# A nanobody against the strands of a DUF2917 protein

The surface this nanobody covers is built mostly from β-strands, bordered by short stretches of loop, and it mixes aliphatic and aromatic side chains with a few charged ones. It belongs to a DUF2917 domain-containing protein from Chitinimonas taiwanensis. Every structure and binding effect described here is computed, and none has been measured.

Target sequence: MQQSYRLSKESLLTLPTRAGSCIAVESGVIWFTAAGADIVLGRGHSYQLAQDEALLIQALADTHFSLRSEARTPNLPLRLANLFGRNKLLSH

Starting nanobody (VHH): QVQLQESGGGLVQAGGSLRLSCAASGSISSLDVMGWYRQAPGKEREFVAGIVGGILIKYADSVKGRFTISRDNDTVYLQMNSLKPEDTAVYYCAATLVGLVRFGRDADYWGQGTQVTVSS

Co-folded model of the target and the binder:
């Protein structure tokens, strides 16, 4: 599942994330702390998250980025998995 | 393709001040990570201060409250106040092009260094 986000320069976003999720920046630059490391991530680059955590993300420029979350792989029927996969975060 | 040139080092008495300058040339953008590192004799190079986009500023604990990093276009400054003999080191300007940066840990480009000597 992939969600897109837009942040104006200097704005903050708290974003819940799961291990294996990937943040990719399409334009701009963001800063966040992940697993204790300060990451500055810019246009055309991505970062795979190592653990479940809520990230506090600050835009260092007007930024468009995406979060691709790994589906958890349960022993559930596909139809039940689709019910759990329909939740979306609101953009902006 | 980035060249960095430090200036402003010298000899100063403890309690004094110096201002280092670093002129960057080449493919540097306002979003690149720039900063200062230092290396004292017999020690490992250590992070001093860094700046990204005029917003993200970080300092080593040993210099907080005494040093101030700033950037004007392609020039980065380090204002060093209340200098101590322990601040004696070669100071290096460093730059990393923004992409994936672990802030305070990596640099792609380095200057030649400028000596700062603080006498007691």
């Amino acid at each position: 599942m992939q969600q897109s986000y837009r942040l104006s320069k200097e704005s903050l976003l708290t974003l819940p994330t799961r291990a294996g999720s990937c943040i990719a920046v399409e334009s701009g630059v963001i800063w966040f702390t992940a697993a204790g490391a300060d990451i500055v991530l810019g246009r055309g680059h991505s970062y795979q998250l190592a653990q479940d955590e809520a990230l506090l993300i600050q835009a260092l420029a007007d930024t468009h980025f995406s979060l691709r979350s790994e589906a958890r792989t349960p022993n559930l029927p596909l139809r039940l998995a689709n019910l759990f996969g329909r939740n979306k975060l609101l953009s902006h | 393709q980035v060249q960095l040139q430090e200036s402003g080092g010298g000899l100063v008495q403890a309690g004094g001040s110096l201002r280092l300058s670093c002129a960057a040339s080449g493919s540097i953008s306002s979003l690149d990570v720039m900063g200062w590192y230092r290396q004292a004799p017999g020690k490992e190079r250590e992070f001093v201060a860094g700046i990204v986009g005029g917003i993200l500023i970080k300092y080593a604990d040993s210099v907080k409250g005494r040093f101030t990093i700033s950037r004007d276009n392609d020039t980065v400054y380090l204002q060093m106040n209340s200098l101590k003999p322990e601040d004696t080191a070669v100071y290096y300007c460093a730059a990393t092009l923004v992409g994936l940066v672990r802030f305070g840990r990596d640099a792609d480009y380095w200057g030649q260094g400028t000596q700062v000597t603080v006498s007691s």

Numbering runs sequentially along each chain, without an antibody scheme. Each mutant is made from the running best and compared with it. At first that is the starting nanobody, which cannot be placed on the target with confidence.

## G53S

Judged against the running best, G53S in CDR2 confers greatly improved predicted binding and is carried forward. The nanobody now takes up a definite pose, with S53 hydrogen bonding to the backbone of target L60. That bond may help, though replacing a flexible glycine could also steady the loop.

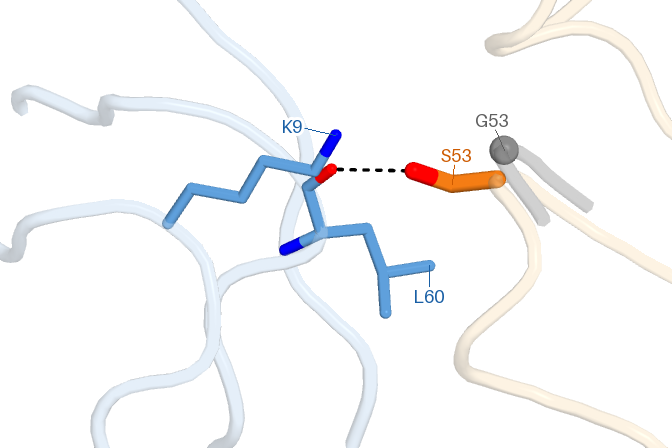
G53S near target K9 and L60, with the old side chain gray, the new one orange and target residues blue. The close-ups each come from a single predicted structure, whose polar contacts are dashed; the text counts only contacts that most of the models share.

## L100P

Versus the running best, the L100P mutant is predicted to be much the weaker binder. In CDR3, L100 packs against target L41 and Y47; with proline, no reliable pose emerges. Proline has less reach and constrains the backbone, and either could unseat the loop.

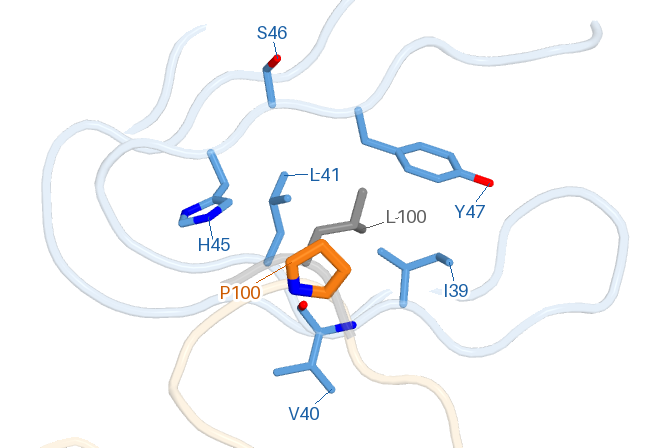
L100P laid onto the earlier design's pose, with target I39, V40, L41, H45, S46 and Y47.

## G99L

The G99L mutant is expected to bind far less strongly than the running best. G99 in CDR3 makes a main-chain hydrogen bond with the backbone of target G42, and leucine leaves the complex uncertain. So close an approach between backbones may leave no room for a large side chain.

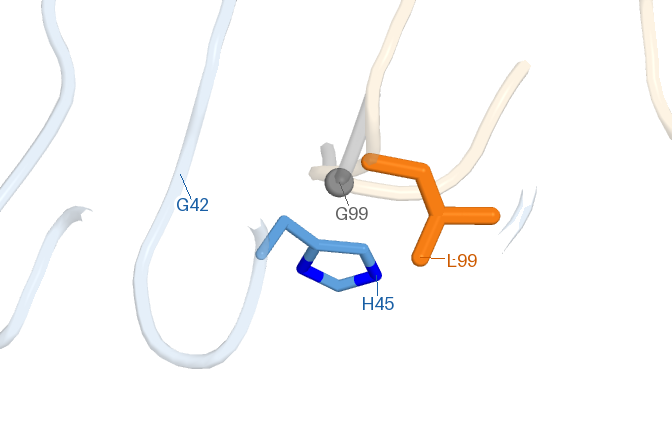
G99L beside target G42 and H45.

## I55V

Carrying I55V, the nanobody underperforms the running best in predicted binding. I55 in CDR2 lies against target K9, E10, Q58 and L60. Valine, shorter by a carbon, keeps the other contacts but loses K9, which suggests that the full reach of isoleucine is useful.

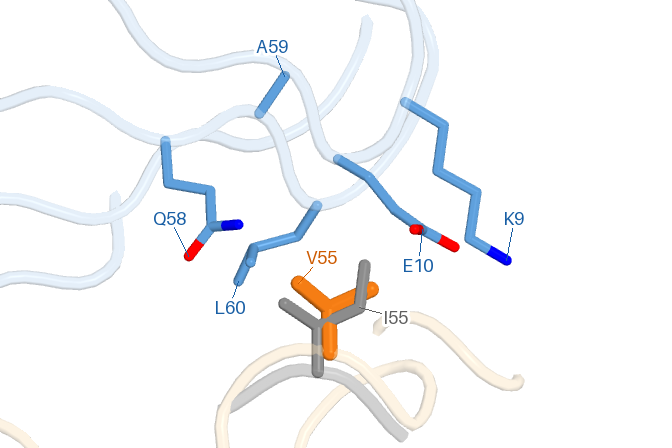
I55V among target K9, E10, Q58, A59 and L60.

## I55F

I55F confers sharply diminished binding in the prediction. Where isoleucine fits between target K9, E10, Q58 and L60, phenylalanine yields no trustworthy arrangement. Taken with valine, this suggests a site sensitive to size and shape: the smaller aliphatic group underfills it, and a rigid ring may not fit.

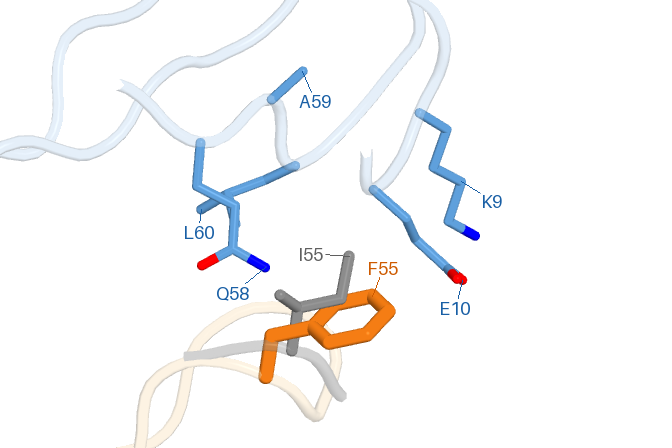
I55F with target K9, E10, Q58, A59 and L60.

## S53T

The S53T mutant is probably about as good a binder as the running best, and serine stays. Threonine only grazes target L60, without serine's hydrogen bond to its backbone. That bond therefore seems dispensable, and having a small residue other than glycine may matter more.

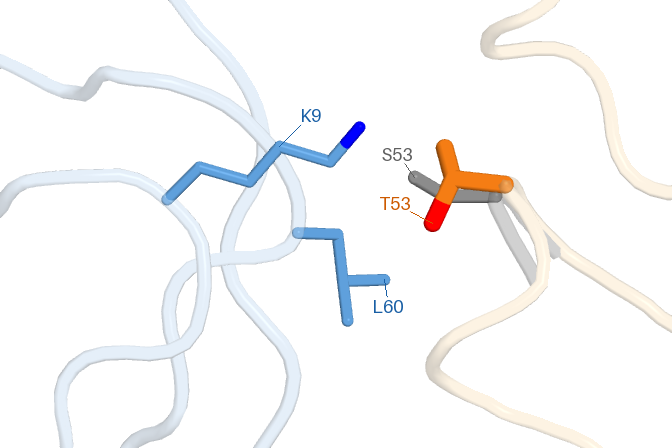
S53T next to target K9 and L60.

## K58R

The K58R mutant is computed to bind far less strongly than the running best. At this CDR2 position, both lysine and arginine pack on target W31 and form a salt bridge with target D38. Elsewhere, binder R102 gains packing on target I39, while binder I55 loses target Q58 and binder F103 loses target V40. The broader guanidinium group may shift the fit, but the local contacts do not explain so large a drop.

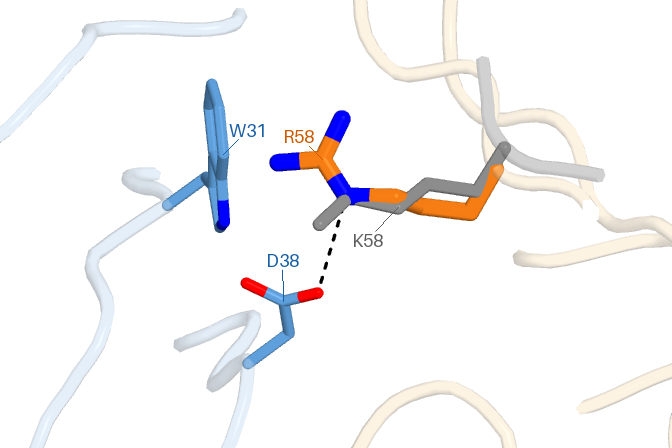
K58R with target W31 and D38.

## L56P

With L56P, the nanobody falls far short of the running best in modelled binding. L56 in CDR2 rests on target W31 and L60, a hydrophobic pairing well suited to leucine. The proline mutant has no dependable pose, plausibly because it both removes that packing and distorts the backbone.

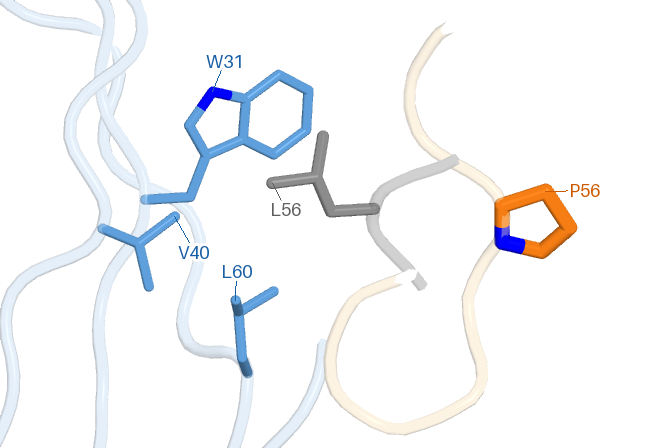
L56P superposed on the earlier design's pose, with target W31, V40 and L60.

## V98G

Judged against the running best, V98G greatly diminishes predicted binding. V98 in CDR3 packs on target V29, and with glycine the nanobody no longer settles convincingly. Losing the side chain removes a nonpolar contact and probably loosens the loop just ahead of binder G99.

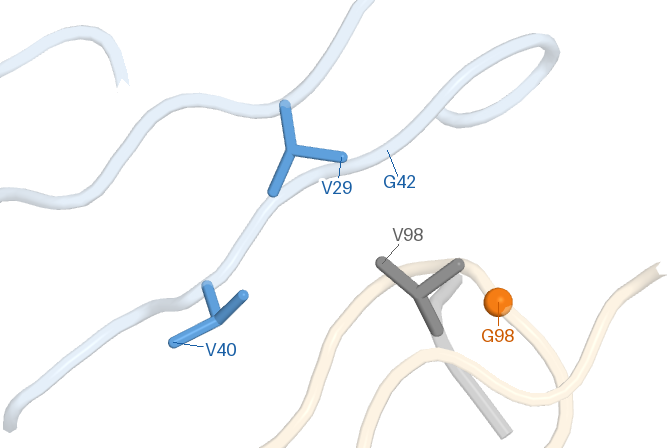
V98G near target V29, V40 and G42.

## R102K

Versus the running best, the R102K mutant is probably the weaker binder. R102 in CDR3 only brushes target D38, I39 and Y47. Lysine packs on I39, but over in CDR2, binder L56 loses its contact with target L60. The charge is unchanged, so the cost may lie in that distant adjustment.

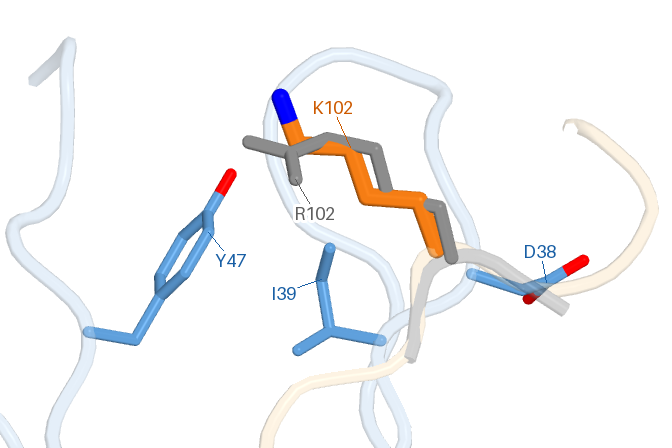
R102K with target D38, I39 and Y47.

## G99K

The G99K mutant is predicted to bind much less strongly than the running best. As with leucine, the pose that lets binder G99 bond to the backbone of target G42 gives way to an uncertain one. A charged and a hydrophobic replacement fare alike, which points to a need for glycine's small size or backbone freedom.

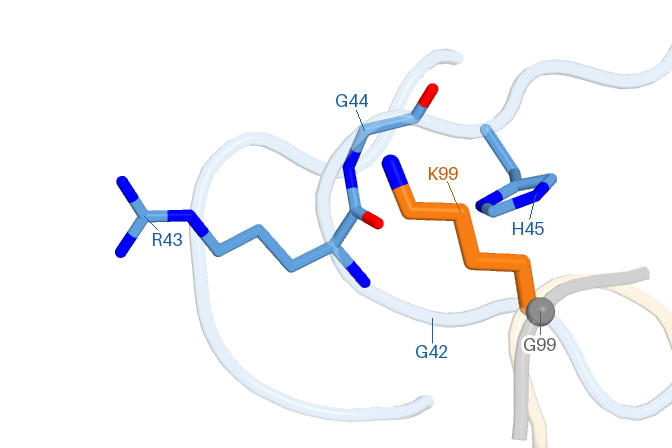
G99K laid onto the earlier design's pose, with target G42, R43, G44 and H45.

## F103I

Carrying F103I, the nanobody outperforms the running best in predicted binding, and the replacement is kept. Both residues at this CDR3 position make a backbone hydrogen bond with target D38 and pack on D38 and V40. The contacts change elsewhere: binder L31 gains target L60 and binder R102 packs on target I39, while binder I55 loses target Q58. Isoleucine is compact and favors extended backbone, so it may seat the loop better along the target strand.

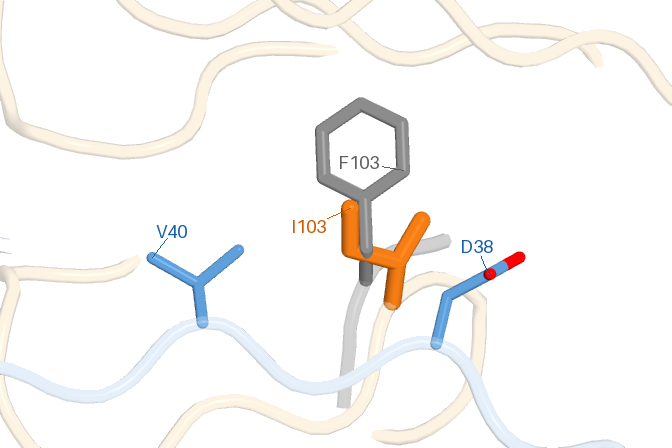
F103I against target D38 and V40.

## S53F

S53F confers greatly diminished predicted binding relative to the running best, which now holds G53S and F103I. In that background, S53 makes only glancing contact with target K9 and L60, yet phenylalanine leaves the pose unresolved. A position that accepts serine or threonine apparently lacks space for a ring.

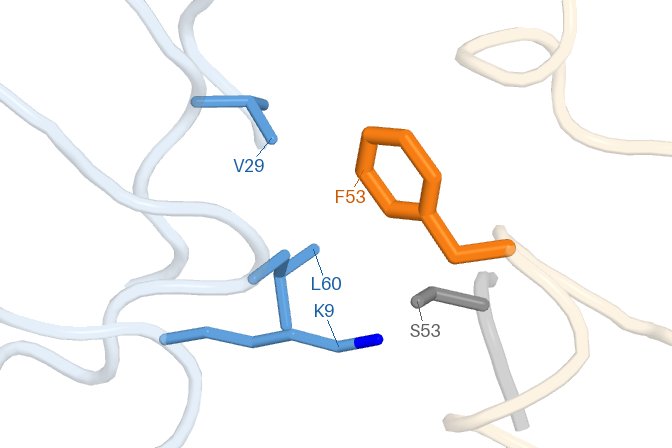
S53F near target K9, V29 and L60.

## L100V

The L100V mutant is expected to be a much weaker binder than the running best. Valine touches the same target residues as leucine, namely L41, H45 and Y47, so the identity of the partners does not explain the loss. A shorter side chain may simply fill the space among them less well.

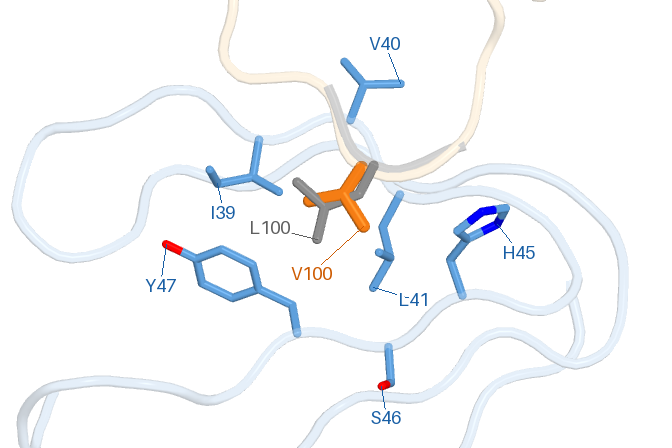
L100V with target I39, V40, L41, H45, S46 and Y47.

## V101I

The V101I mutant binds far less strongly than the running best in the prediction. V101 in CDR3 hydrogen bonds through its backbone to that of target V40. Isoleucine could in principle do the same, yet no credible pose results. The added carbon may disturb the loop, though the contacts do not show how.

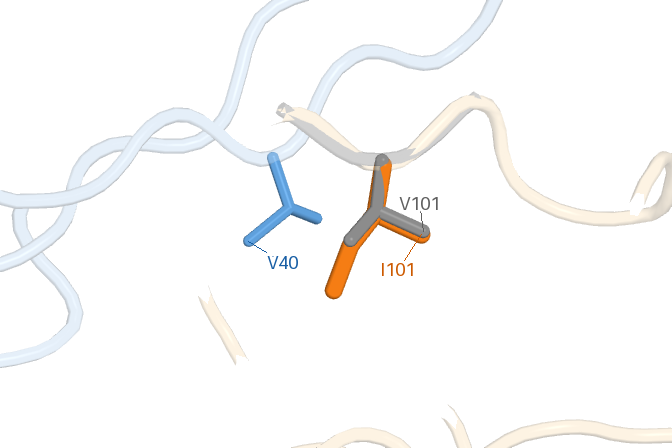
V101I beside target V40.

## L31K

With L31K, the nanobody underperforms the running best by a wide margin in computed binding. Binder L31, in CDR1, covers target V29, L60 and A61, and the lysine mutant cannot be placed reliably. These nonpolar side chains offer a charge no partner, so burying lysine there is likely to be costly.

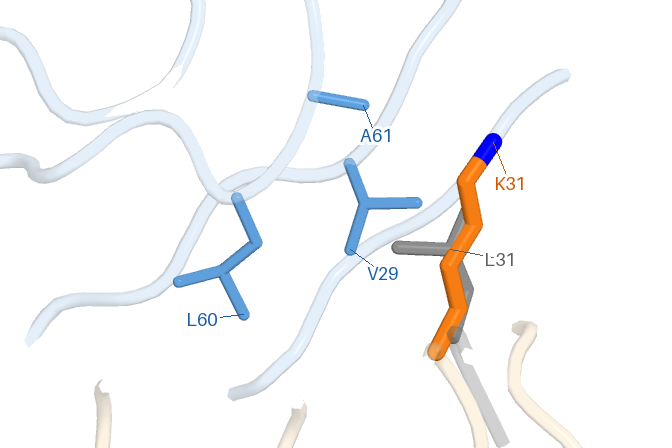
L31K with target V29, L60 and A61.

## L100I

Judged against the running best, L100I confers much poorer predicted binding. Isoleucine still meets target L41, H45 and Y47, although binder L31 loses target L60. Since isoleucine matches leucine in size, volume alone cannot be the requirement. Like valine, it branches next to the backbone, and like proline it may be the wrong shape for this site.

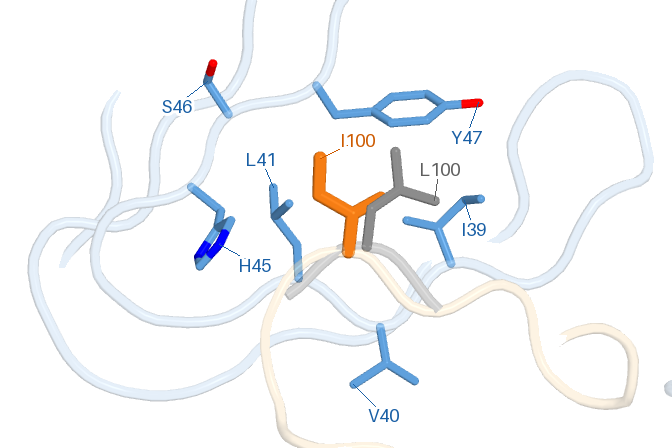
L100I, with the old binder laid onto the new pose, beside target I39, V40, L41, H45, S46 and Y47.

## T96A

Versus the running best, the T96A mutant is probably the stronger binder, and it is carried forward. Neither residue at this position near the base of CDR3 makes a lasting contact with the target, but binder V33 in CDR1 now packs on target V40. The effect is presumably indirect, with the smaller side chain letting the loops settle closer.

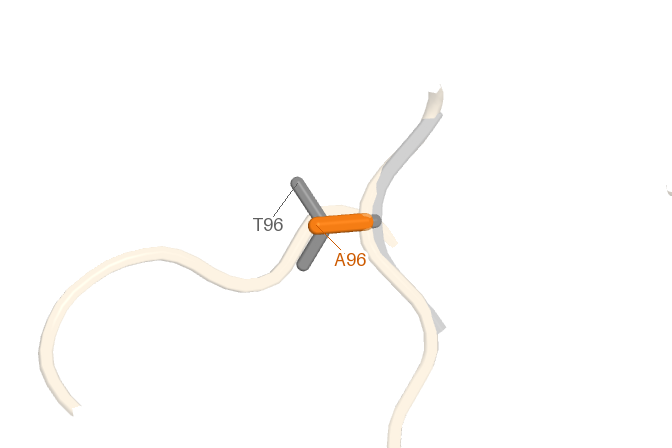
T96A, with no target residue close enough to be drawn.

## The resulting design

The best design overall carries G53S, T96A and F103I. It is predicted to bind far better than the starting nanobody, and its interface is modelled with confidence.

Final sequence: QVQLQESGGGLVQAGGSLRLSCAASGSISSLDVMGWYRQAPGKEREFVAGIVSGILIKYADSVKGRFTISRDNDTVYLQMNSLKPEDTAVYYCAAALVGLVRIGRDADYWGQGTQVTVSS

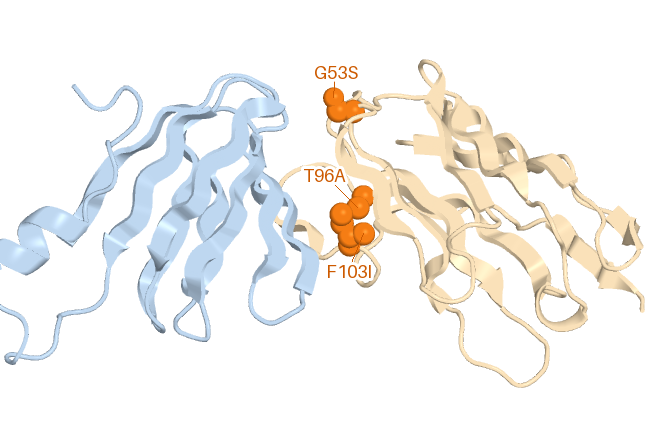
The whole final complex, with the target pale blue, the binder pale orange and the side chains that differ from the start as orange spheres.

## What this target wants from a binder

The predictions favor a CDR3 that runs along the target from D38 to G42, backbone to backbone. Binder G99 bonds to target G42, V101 to V40, and I103 to D38. Along this stretch they prefer glycine at 99, valine at 101 and isoleucine over phenylalanine at 103. Leucine at 100 suits target L41, H45 and Y47, and arginine does better than lysine at 102, beside target I39.

The nonpolar surface around target V29, W31 and L60 calls for aliphatic side chains, supplied by binder L31, V52, L56 and V98, while binder V33 covers target V40. Isoleucine at 55 spans target K9, E10 and L60. Lysine at binder position 58 lies on target W31 and pairs with D38. Small residues are favored in the supporting positions: serine or threonine at 53, and alanine at 96.

The replacements to avoid, on these predictions, are proline at 56 or 100, an aromatic ring at 53 or 55, a bulky side chain at 99, glycine at 53 or 98, and a charge at 31. Even conservative swaps at 55, 58, 100, 101 and 102 lower predicted binding, so this surface appears to care about exact side-chain shape as well as chemical class.